Mutations in a nanobody modelled against a Spo0A homolog

The starting design was a 126-residue nanobody, modelled with its CDR loops against a largely helical face of a stage 0 sporulation protein A (Spo0A) homolog from Bacillota. None of the binders described here was made or assayed, and all structures and binding effects are computational predictions. Residues are numbered sequentially along each chain, not by an antibody scheme.

Target sequence: MRKILIADDEISLRFLISETLDDDDSEIYQAKDGQEALELVYEKKPDLLILDVMMPKLTGYEVIEKLGTDKGNMKIMLLTAKAQLSDREKAMESGADYFLTKPFSPMELLDKVDNIFQLHSKKEEEL

Starting nanobody: QVQLVESGGGPVEAGGSLRLSCAASGRTSGINYMAWFRQAPGKEREFLSVLNWKTGRTSIADSVKGRFTMSRDPAKITVYLQMNGLKPEDTAVYYCAADRYTKYSRFSGSEYFDDWGQGTQVTVSS

Predicted starting complex, target first:
């Protein structure tokens, strides 16, 4: 069971991401701001956090900072508005594991998420 | 292209109800999402609700949760916005939108949809 938390304050984008990722092997949680995202990480212990940078209460960067080592094995994919070098460098220094630049397609989202779980699935260990 | 025609707007007294309809026509086989927005004079367009056409699942903005609900009729390729407990601040032009998903379409935020209706005026008197 893949546990995915989507943290984004834009309700329509959060819904569209959730509907794109919906399948029988996934359990999807939603957070509308950075504080709720932090609370749900601790409560639900997701395998993947899809985390927007600009949110009320706590930014995506602040969520990562507050998690620190409590992140454990959870993977974090930041949603960023720009692919420019300076924004990318800040995202890479933040402690996030993956990035997805907005705007993105449903296919890009699915491919990225599938690759993240394939790298950390037991199927990769079955050679 | 998808053509979208809203109807059901008009004047209503505070506390009253209206049901908006949005009928889709044209190349409708590719519709993935339909949505309702509104725009009051001098304000930015506000997201209200979105529906996944394949599943019928919906999400609704916190500002209208409990008062507005979105639904669909697949046979008529139509979505509805049921609006109850209307208030003067609900006065706006209401727009229907559709997103014709392809695997290469790009999400650009909550406000970008491929096709838009012309809008229907809702006026709530106090």
């Amino acid at each position: 069971m893949r546990k995915i938390l989507i943290a984004d304050d834009e309700i329509s984008l959060r819904f569209l991401i959730s509907e794109t990722l919906d399948d029988d092997d996934s359990e999807i949680y939603q957070a509308k701001d950075g504080q709720e995202a932090l609370e749900l990480v601790y409560e639900k212990k997701p395998d993947l956090l899809i985390l927007d940078v600009m949110m009320p209460k706590l930014t995506g960067y602040e969520v990562i900072e507050k998690l620190g080592t409590d992140k454990g094995n959870m993977k974090i994919m930041l949603l960023t508005a720009k692919a420019q070098l300076s924004d990318r460098e800040k995202a890479m220094e933040s402690g996030a594991d993956y990035f997805l630049t907005k705007p993105f397609s449903p296919m890009e989202l699915l491919d990225k998420v599938d690759n993240i779980f394939q790298l950390h699935s037991k199927k990769e260990e079955e050679l | 292209q998808v053509q979208l025609v809203e109807s059901g707007g008009g004047p209503v007294e505070a506390g009253g109800s209206l049901r908006l309809s949005c009928a889709a026509s044209g190349r409708t086989s590719g519709i993935n999402y339909m949505a309702w927005f509104r725009q009051a004079p001098g304000k930015e367009r506000e997201f209200l609700s979105v529906l996944n056409w394949k599943t019928g699942r919906t999400s609704i903005a916190d500002s209208v949760k409990g008062r507005f609900t979105m639904s669909r009729d697949p046979a008529k390729i139509t979505v509805y916005l049921q609006m109850n407990g209307l208030k003067p601040e609900d006065t706006a032009v209401y727009y229907c939108a559709a997103d014709r998903y392809t695997k290469y379409s790009r999400f650009s935020g909550s406000e970008y949809f491929d096709d838009w209706g012309q809008g229907t005026q809702v006026t709530v008197s106090s």

The nanobody covered two adjoining patches. On the first, a target helix, Tyr33 of CDR1 lay against target Phe15, Leu16 and Glu19, and framework Phe47 against target Ile11 and Ser12. From CDR2, Val50, Asn52 and Ser59 gathered around target Phe15, Asn52 hydrogen-bonded to target Glu19, and Arg57 formed salt bridges with target Glu19 and Asp22.

CDR3 held the second patch, target Pro103 to Glu108. Binder Phe107 rested among target Leu13, Leu16, Phe104 and Pro106, with a backbone-to-backbone hydrogen bond to Phe104. Binder Arg106 lay along target Pro103 and Phe104, hydrogen-bonded to the Pro103 backbone and paired with target Glu108. Binder Tyr101 and Lys103 met target Pro106 and Met107, respectively. Each new design was made from, and compared with, the best obtained up to that point, called the working design.

In prediction, the Y33F/Y101F/S108V mutant looked like an improvement. Binder Phe33 kept the tyrosine's contacts with target Phe15, Leu16 and Glu19, and Phe101 stayed against target Pro106, so neither hydroxyl seemed necessary. In CDR3, Ser108 had only grazed target Pro103, whereas Val108 packed against it, and binder Arg106 gained packing and a hydrogen bond with target Ser105. Less polar side chains plausibly suited these largely hydrophobic partners, although no single mutation could be credited. This became the working design.

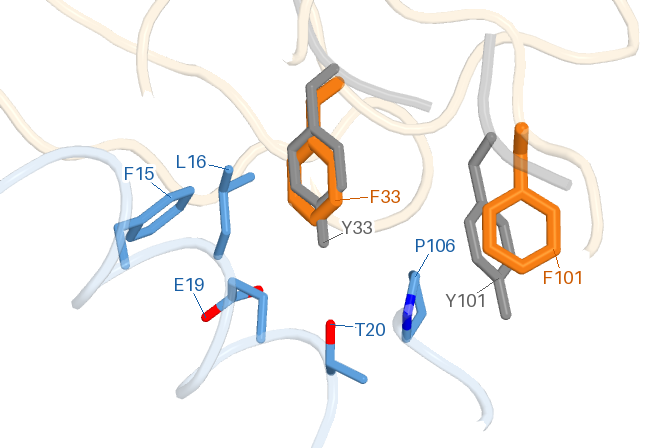
Y33F and Y101F near target Phe15, Leu16, Glu19, Thr20 and Pro106, with old side chains in gray, new ones in orange and target residues in blue. In every panel, a dashed line is a polar contact in that particular model; a bond that most other predictions lack is treated as absent in the text.

Judged against the working design, the K103V/S105I/Y112L variant's predicted hold on the target was far looser. In the working design, binder Lys103 only brushed target Ser105, binder Ser105 lay at the edge of target Phe104, Ser105 and Pro106, and binder Tyr112 rested on target Leu16. With all three CDR3 positions made aliphatic, no reliable pose was obtained, so the new contacts could not be assessed.

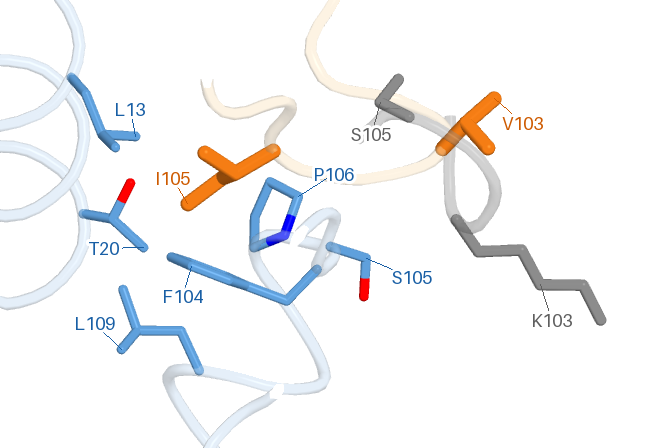
S105I and K103V, overlaid on the earlier pose, with target Leu13, Phe104, Ser105 and Pro106.

S105I alone was predicted to be strongly affinity-reducing. The binder's serine had made only glancing contact with target Phe104 to Pro106, yet isoleucine in its place left the complex without a dependable pose. Position 105 immediately precedes binder Arg106 and Phe107, and a hydrophobic, β-branched side chain may have disfavored the loop shape that presented them.

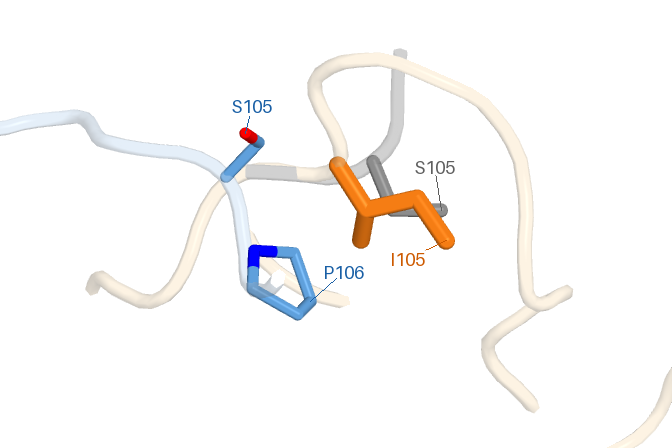
S105I beside target Ser105 and Pro106.

Given S105V, binding was expected to be diminished. Binder Val105 still skimmed target Phe104 and Ser105, but no longer Pro106. Its neighbor Arg106 lost its packing against target Phe104 and Ser105 and its hydrogen bond to the latter. Valine is β-branched like isoleucine but smaller, which could explain a similar but milder disturbance.

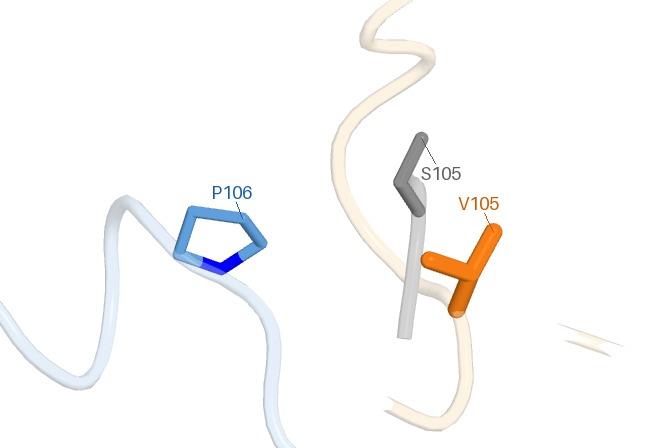
S105V beside target Pro106.

With Y104P, modelled binding weakened. Neither tyrosine nor proline at this CDR3 position made steady contact with the target, but binder Phe101 came away from target Pro106 and binder Arg106 lost its hold on target Ser105. Proline restricts the backbone and lacks an amide hydrogen, so the effect probably travelled through the conformation of the loop.

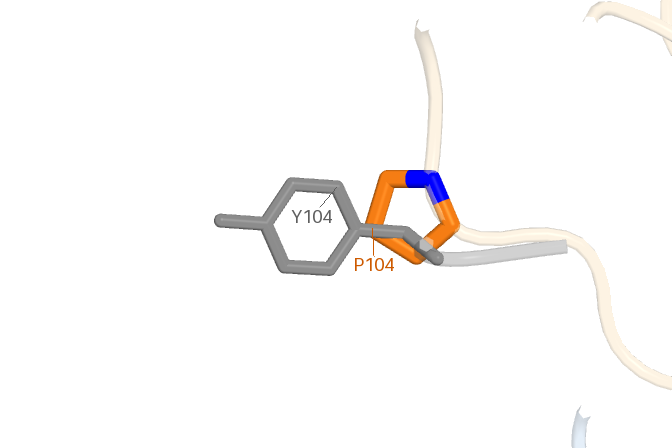
Y104P, with no target residue close enough to be drawn.

The model indicated that Y112L weakened the interface. Binder Leu112 packed against target Leu16 as the tyrosine had, while binder Arg106 again lost its packing and hydrogen bond with target Ser105. The local contact did not explain the result, although the aromatic ring may have helped to support CDR3.

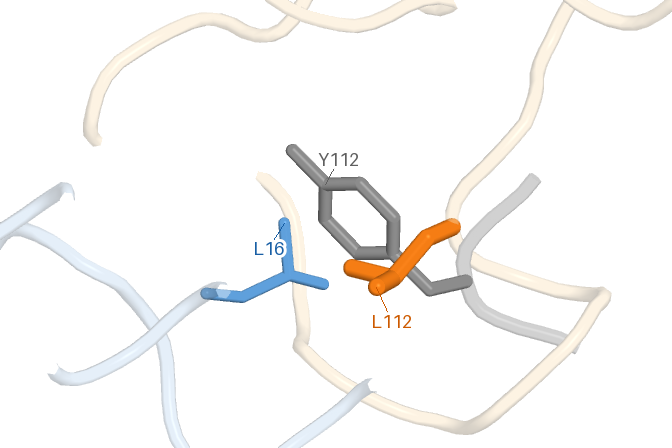
Y112L beside target Leu16.

The K103V/S105I mutant looked like a step backward in the model. The pose shifted, binder Val103 had no steady partner, and binder Ile105 now grazed target Leu13 and Pro103 instead of the serine's neighbors. Binder Arg106 lost its contacts with target Phe104 and Ser105. The penalty was smaller than for S105I alone, for reasons the contacts did not reveal.

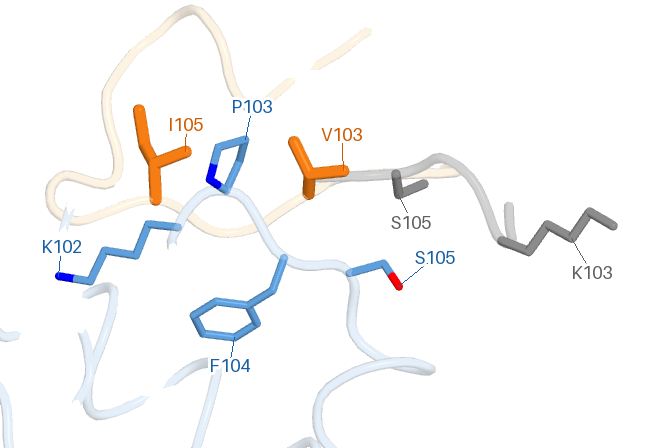
S105I and K103V near target Lys102 to Ser105, with the old binder overlaid on the new pose.

The N52S/Y112L variant had a looser predicted hold than the working design. In CDR2, Ser52 preserved the asparagine's packing against target Phe15 and Glu19 and its hydrogen bond to Glu19. Nearby, binder Thr55 gained a hydrogen bond to target Glu19, and binder Lys54 bonded to the backbone of target Glu19 and Asp22. Binder Leu112 stayed on target Leu16, but Arg106 lost contact with target Phe104 and Ser105. Since Y112L had been unfavorable alone, it may have outweighed any gain in CDR2.

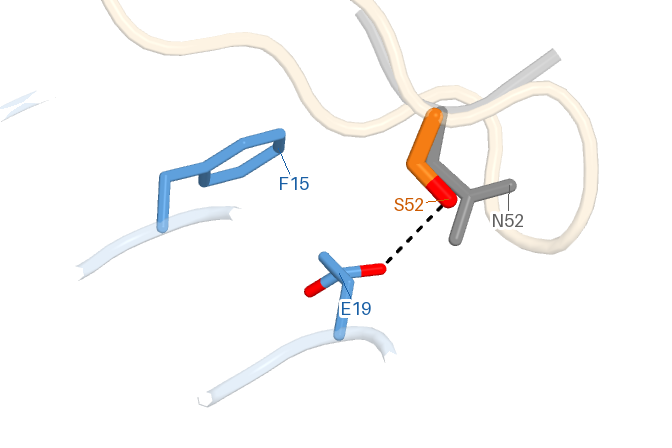
N52S beside target Phe15 and Glu19.

S105K was predicted to be affinity-enhancing. Like the serine, binder Lys105 only skirted target Phe104, Ser105 and Pro106, and the gains appeared further along the loop. The backbone of binder Lys103 now hydrogen-bonded to target Ser105 and to the backbone of target Met107, and the residue also packed against Met107, although binder Arg106 gave up its hydrogen bond to target Ser105. A flexible, unbranched, polar side chain may have let CDR3 settle where valine and isoleucine had not. S105K was carried into the working design.

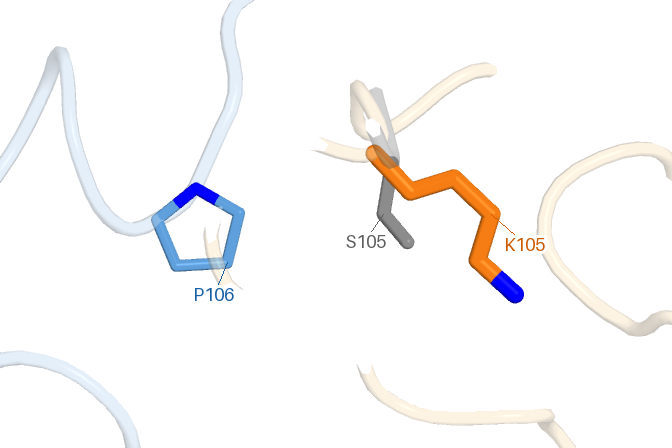
S105K beside target Pro106.

Given K103S/R106L/G109N, the model anticipated greatly diminished binding. Binder Ser103 lacked the lysine's links to target Ser105 and Met107 and merely brushed target Pro106. Binder Leu106 packed against target Leu16 and Phe104 to Pro106 and made a backbone hydrogen bond with Phe104, but could not replace the arginine's salt bridge to target Glu108. Binder Asn109 lost the glycine's faint contact with target Glu10.

Elsewhere, binder Tyr112 regained its packing on target Leu16, while binder Asn52, Tyr104 and Val108 parted from target Phe15, Met107 and Pro103, respectively. New hydrophobic contacts apparently did not compensate for the lost polar ones, though the three mutations could not be separated.

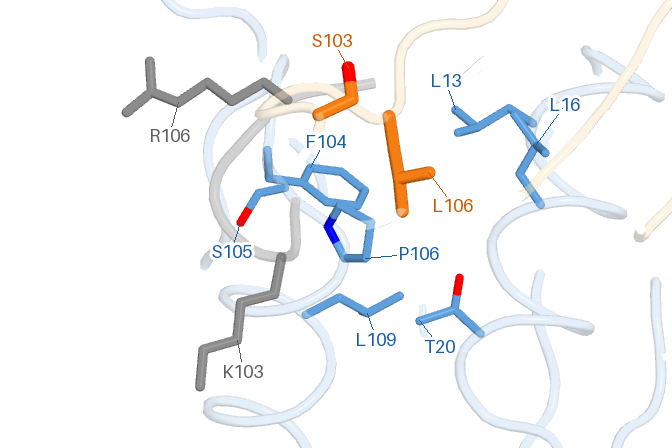
R106L and K103S near target Leu13, Leu16 and Phe104 to Pro106, with the old binder overlaid on the new pose.

With L51P/R57W/R106Y, predicted binding weakened sharply. No trustworthy pose emerged. Binder Leu51 had been marginal to target Phe15, but Arg57 had paired with target Glu19 and Asp22, and Arg106 with target Glu108. Uncharged aromatic residues cannot form those salt bridges, and proline may also have distorted the start of CDR2; any of these changes could have contributed.

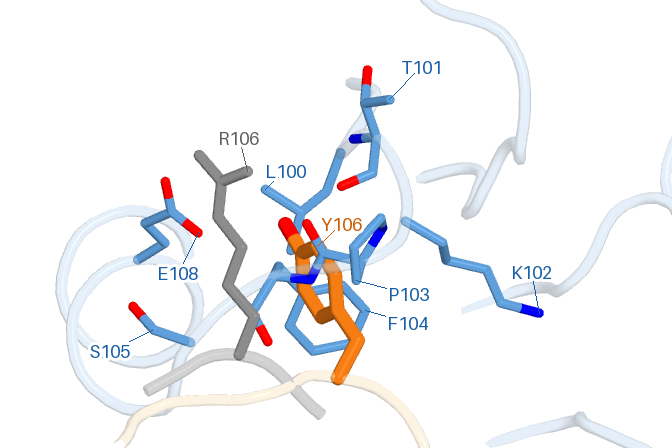
R106Y, overlaid on the earlier pose, with target Pro103, Phe104, Ser105 and Glu108.

According to the model, Y104P/K105I greatly weakened the interface. In the working design, binder Tyr104 now lay against target Met107, with Lys105 at the rim of the site. The double mutant could not be placed with confidence, consistent with the earlier effects of proline and isoleucine at these positions.

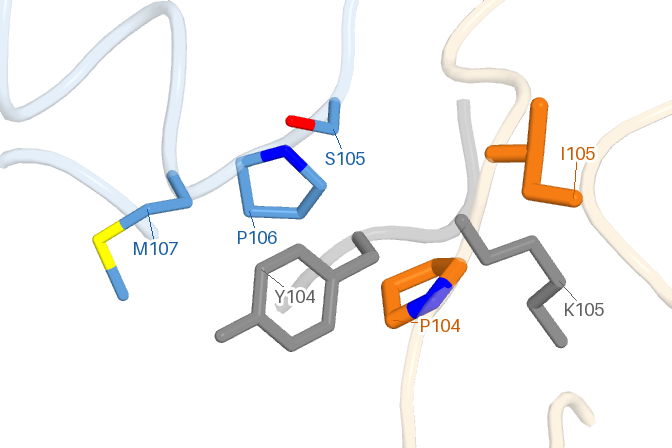
K105I and Y104P near target Ser105, Pro106 and Met107.

Y104P alone, on the Lys105 background, looked like a large step backward in prediction. Binder Pro104 lost the tyrosine's packing against target Met107 and only grazed target Ser105. Binder Lys103 lost its backbone hydrogen bonds and its own packing on Met107, although Tyr112 gained contact with target Leu16. The mutation probably cost more than before because this stretch of CDR3 now had more contacts to lose.

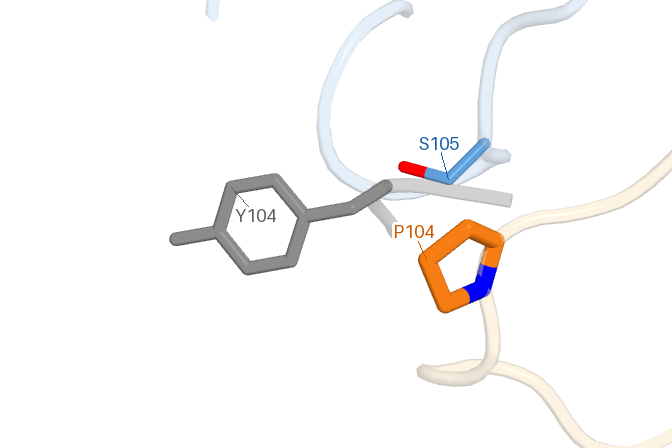
Y104P beside target Ser105, with the old binder overlaid on the new pose.

Relative to the working design, the computed hold of V50I/N52H/K105L was much looser. Binder Val50 and Asn52 had both lain against target Phe15, with Asn52 also bonded to target Glu19, while Lys105 had been peripheral. No convincing pose was found. Larger side chains may have crowded Phe15, or leucine may have been another ill-suited hydrophobic residue at binder position 105.

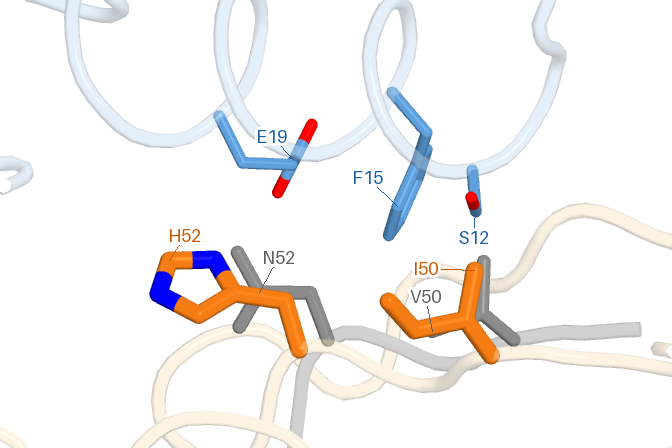
N52H and V50I near target Ser12, Phe15 and Glu19.

Y104P/Y112L was computed to be strongly affinity-reducing. It removed the binder's Tyr104 ring from target Met107 and replaced Tyr112, which by then only brushed target Leu16. The variant had no reliable pose, in keeping with the penalty each mutation had carried separately.

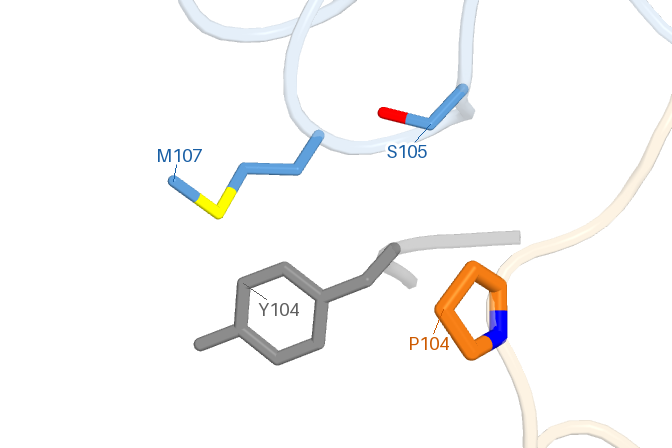
Y104P, overlaid on the earlier pose, with target Ser105 and Met107.

Given N52S/T102S, the model expected improved binding. Binder Ser52 retained the contacts with target Phe15 and Glu19, including the hydrogen bond, and in CDR3, Ser102 stayed as marginal to target Pro106 as the threonine had been. Binder Thr55 gained a hydrogen bond to target Glu19, as in the earlier design containing N52S. The shorter serine may have given Thr55 access to the glutamate, but neither mutation was examined alone. Both entered the working design.

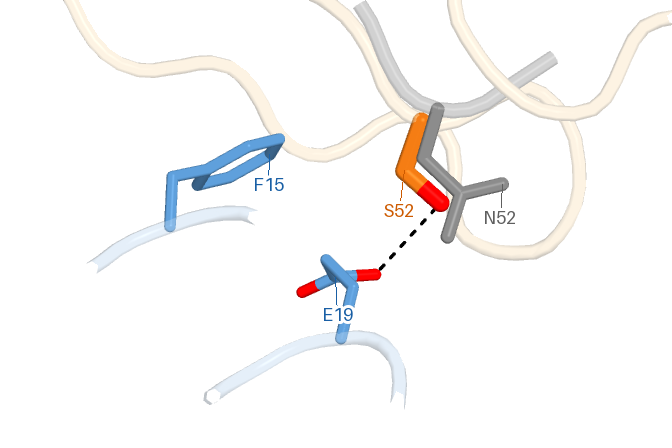
N52S next to target Phe15 and Glu19.

With K54R/S59A, predicted binding improved. In CDR2, Lys54 had scarcely reached target Asp22, whereas Arg54 formed a salt bridge with it and hydrogen-bonded to the backbone of target Glu19. The longer side chain and its guanidinium group plausibly allowed both interactions at once. Binder Ala59 kept the serine's packing against target Phe15, suggesting that the hydroxyl was dispensable. The pair was retained, with the individual contributions unresolved.

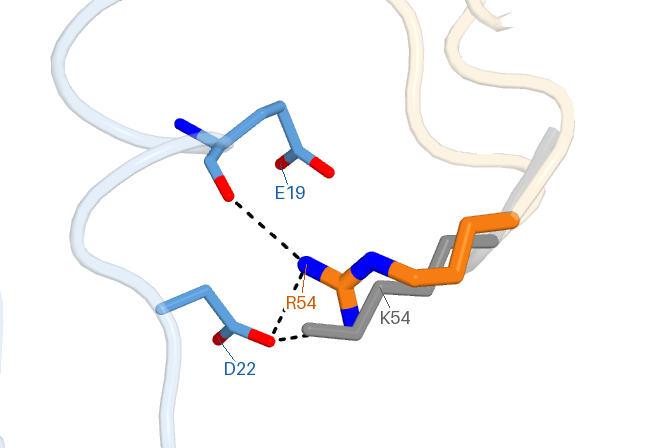
K54R beside target Glu19 and Asp22.

The best design overall was therefore Y33F/N52S/K54R/S59A/Y101F/T102S/S105K/S108V. It was predicted to bind far better than the starting nanobody, and its interface was modelled with confidence.

Final nanobody: QVQLVESGGGPVEAGGSLRLSCAASGRTSGINFMAWFRQAPGKEREFLSVLSWRTGRTAIADSVKGRFTMSRDPAKITVYLQMNGLKPEDTAVYYCAADRFSKYKRFVGSEYFDDWGQGTQVTVSS

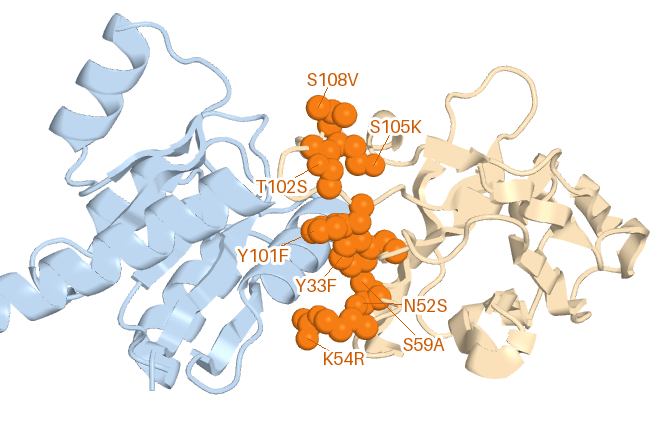
The final complex, with the target in pale blue, the binder in pale orange and side chains that differ from the start as orange spheres.

On the target helix, the predictions favored hydrophobic cover next to a polar, positively charged edge. Binder Phe33 lay over target Phe15 and Leu16, compact Val50, Ser52 and Ala59 surrounded Phe15, and Phe47 covered target Ile11 and Ser12. Target Glu19 and Asp22 were best served by hydrogen-bond donors at binder positions 52 and 55 and arginines at 54 and 57.

At the second patch, the favored CDR3 placed Phe107 among target Leu13, Leu16, Phe104 and Pro106, Arg106 against target Glu108, Val108 on target Pro103, and Lys103 and Tyr104 on target Met107. Binder Phe47 and Phe107 were never mutated, so their importance was inferred from contacts alone. The predictions preferred lysine at binder position 105 and argued against valine or isoleucine there, proline at 104 and leucine at 112. Less directly, since these changes came only in combination, they also argued against removing the salt-bridging arginines or enlarging the residues around target Phe15.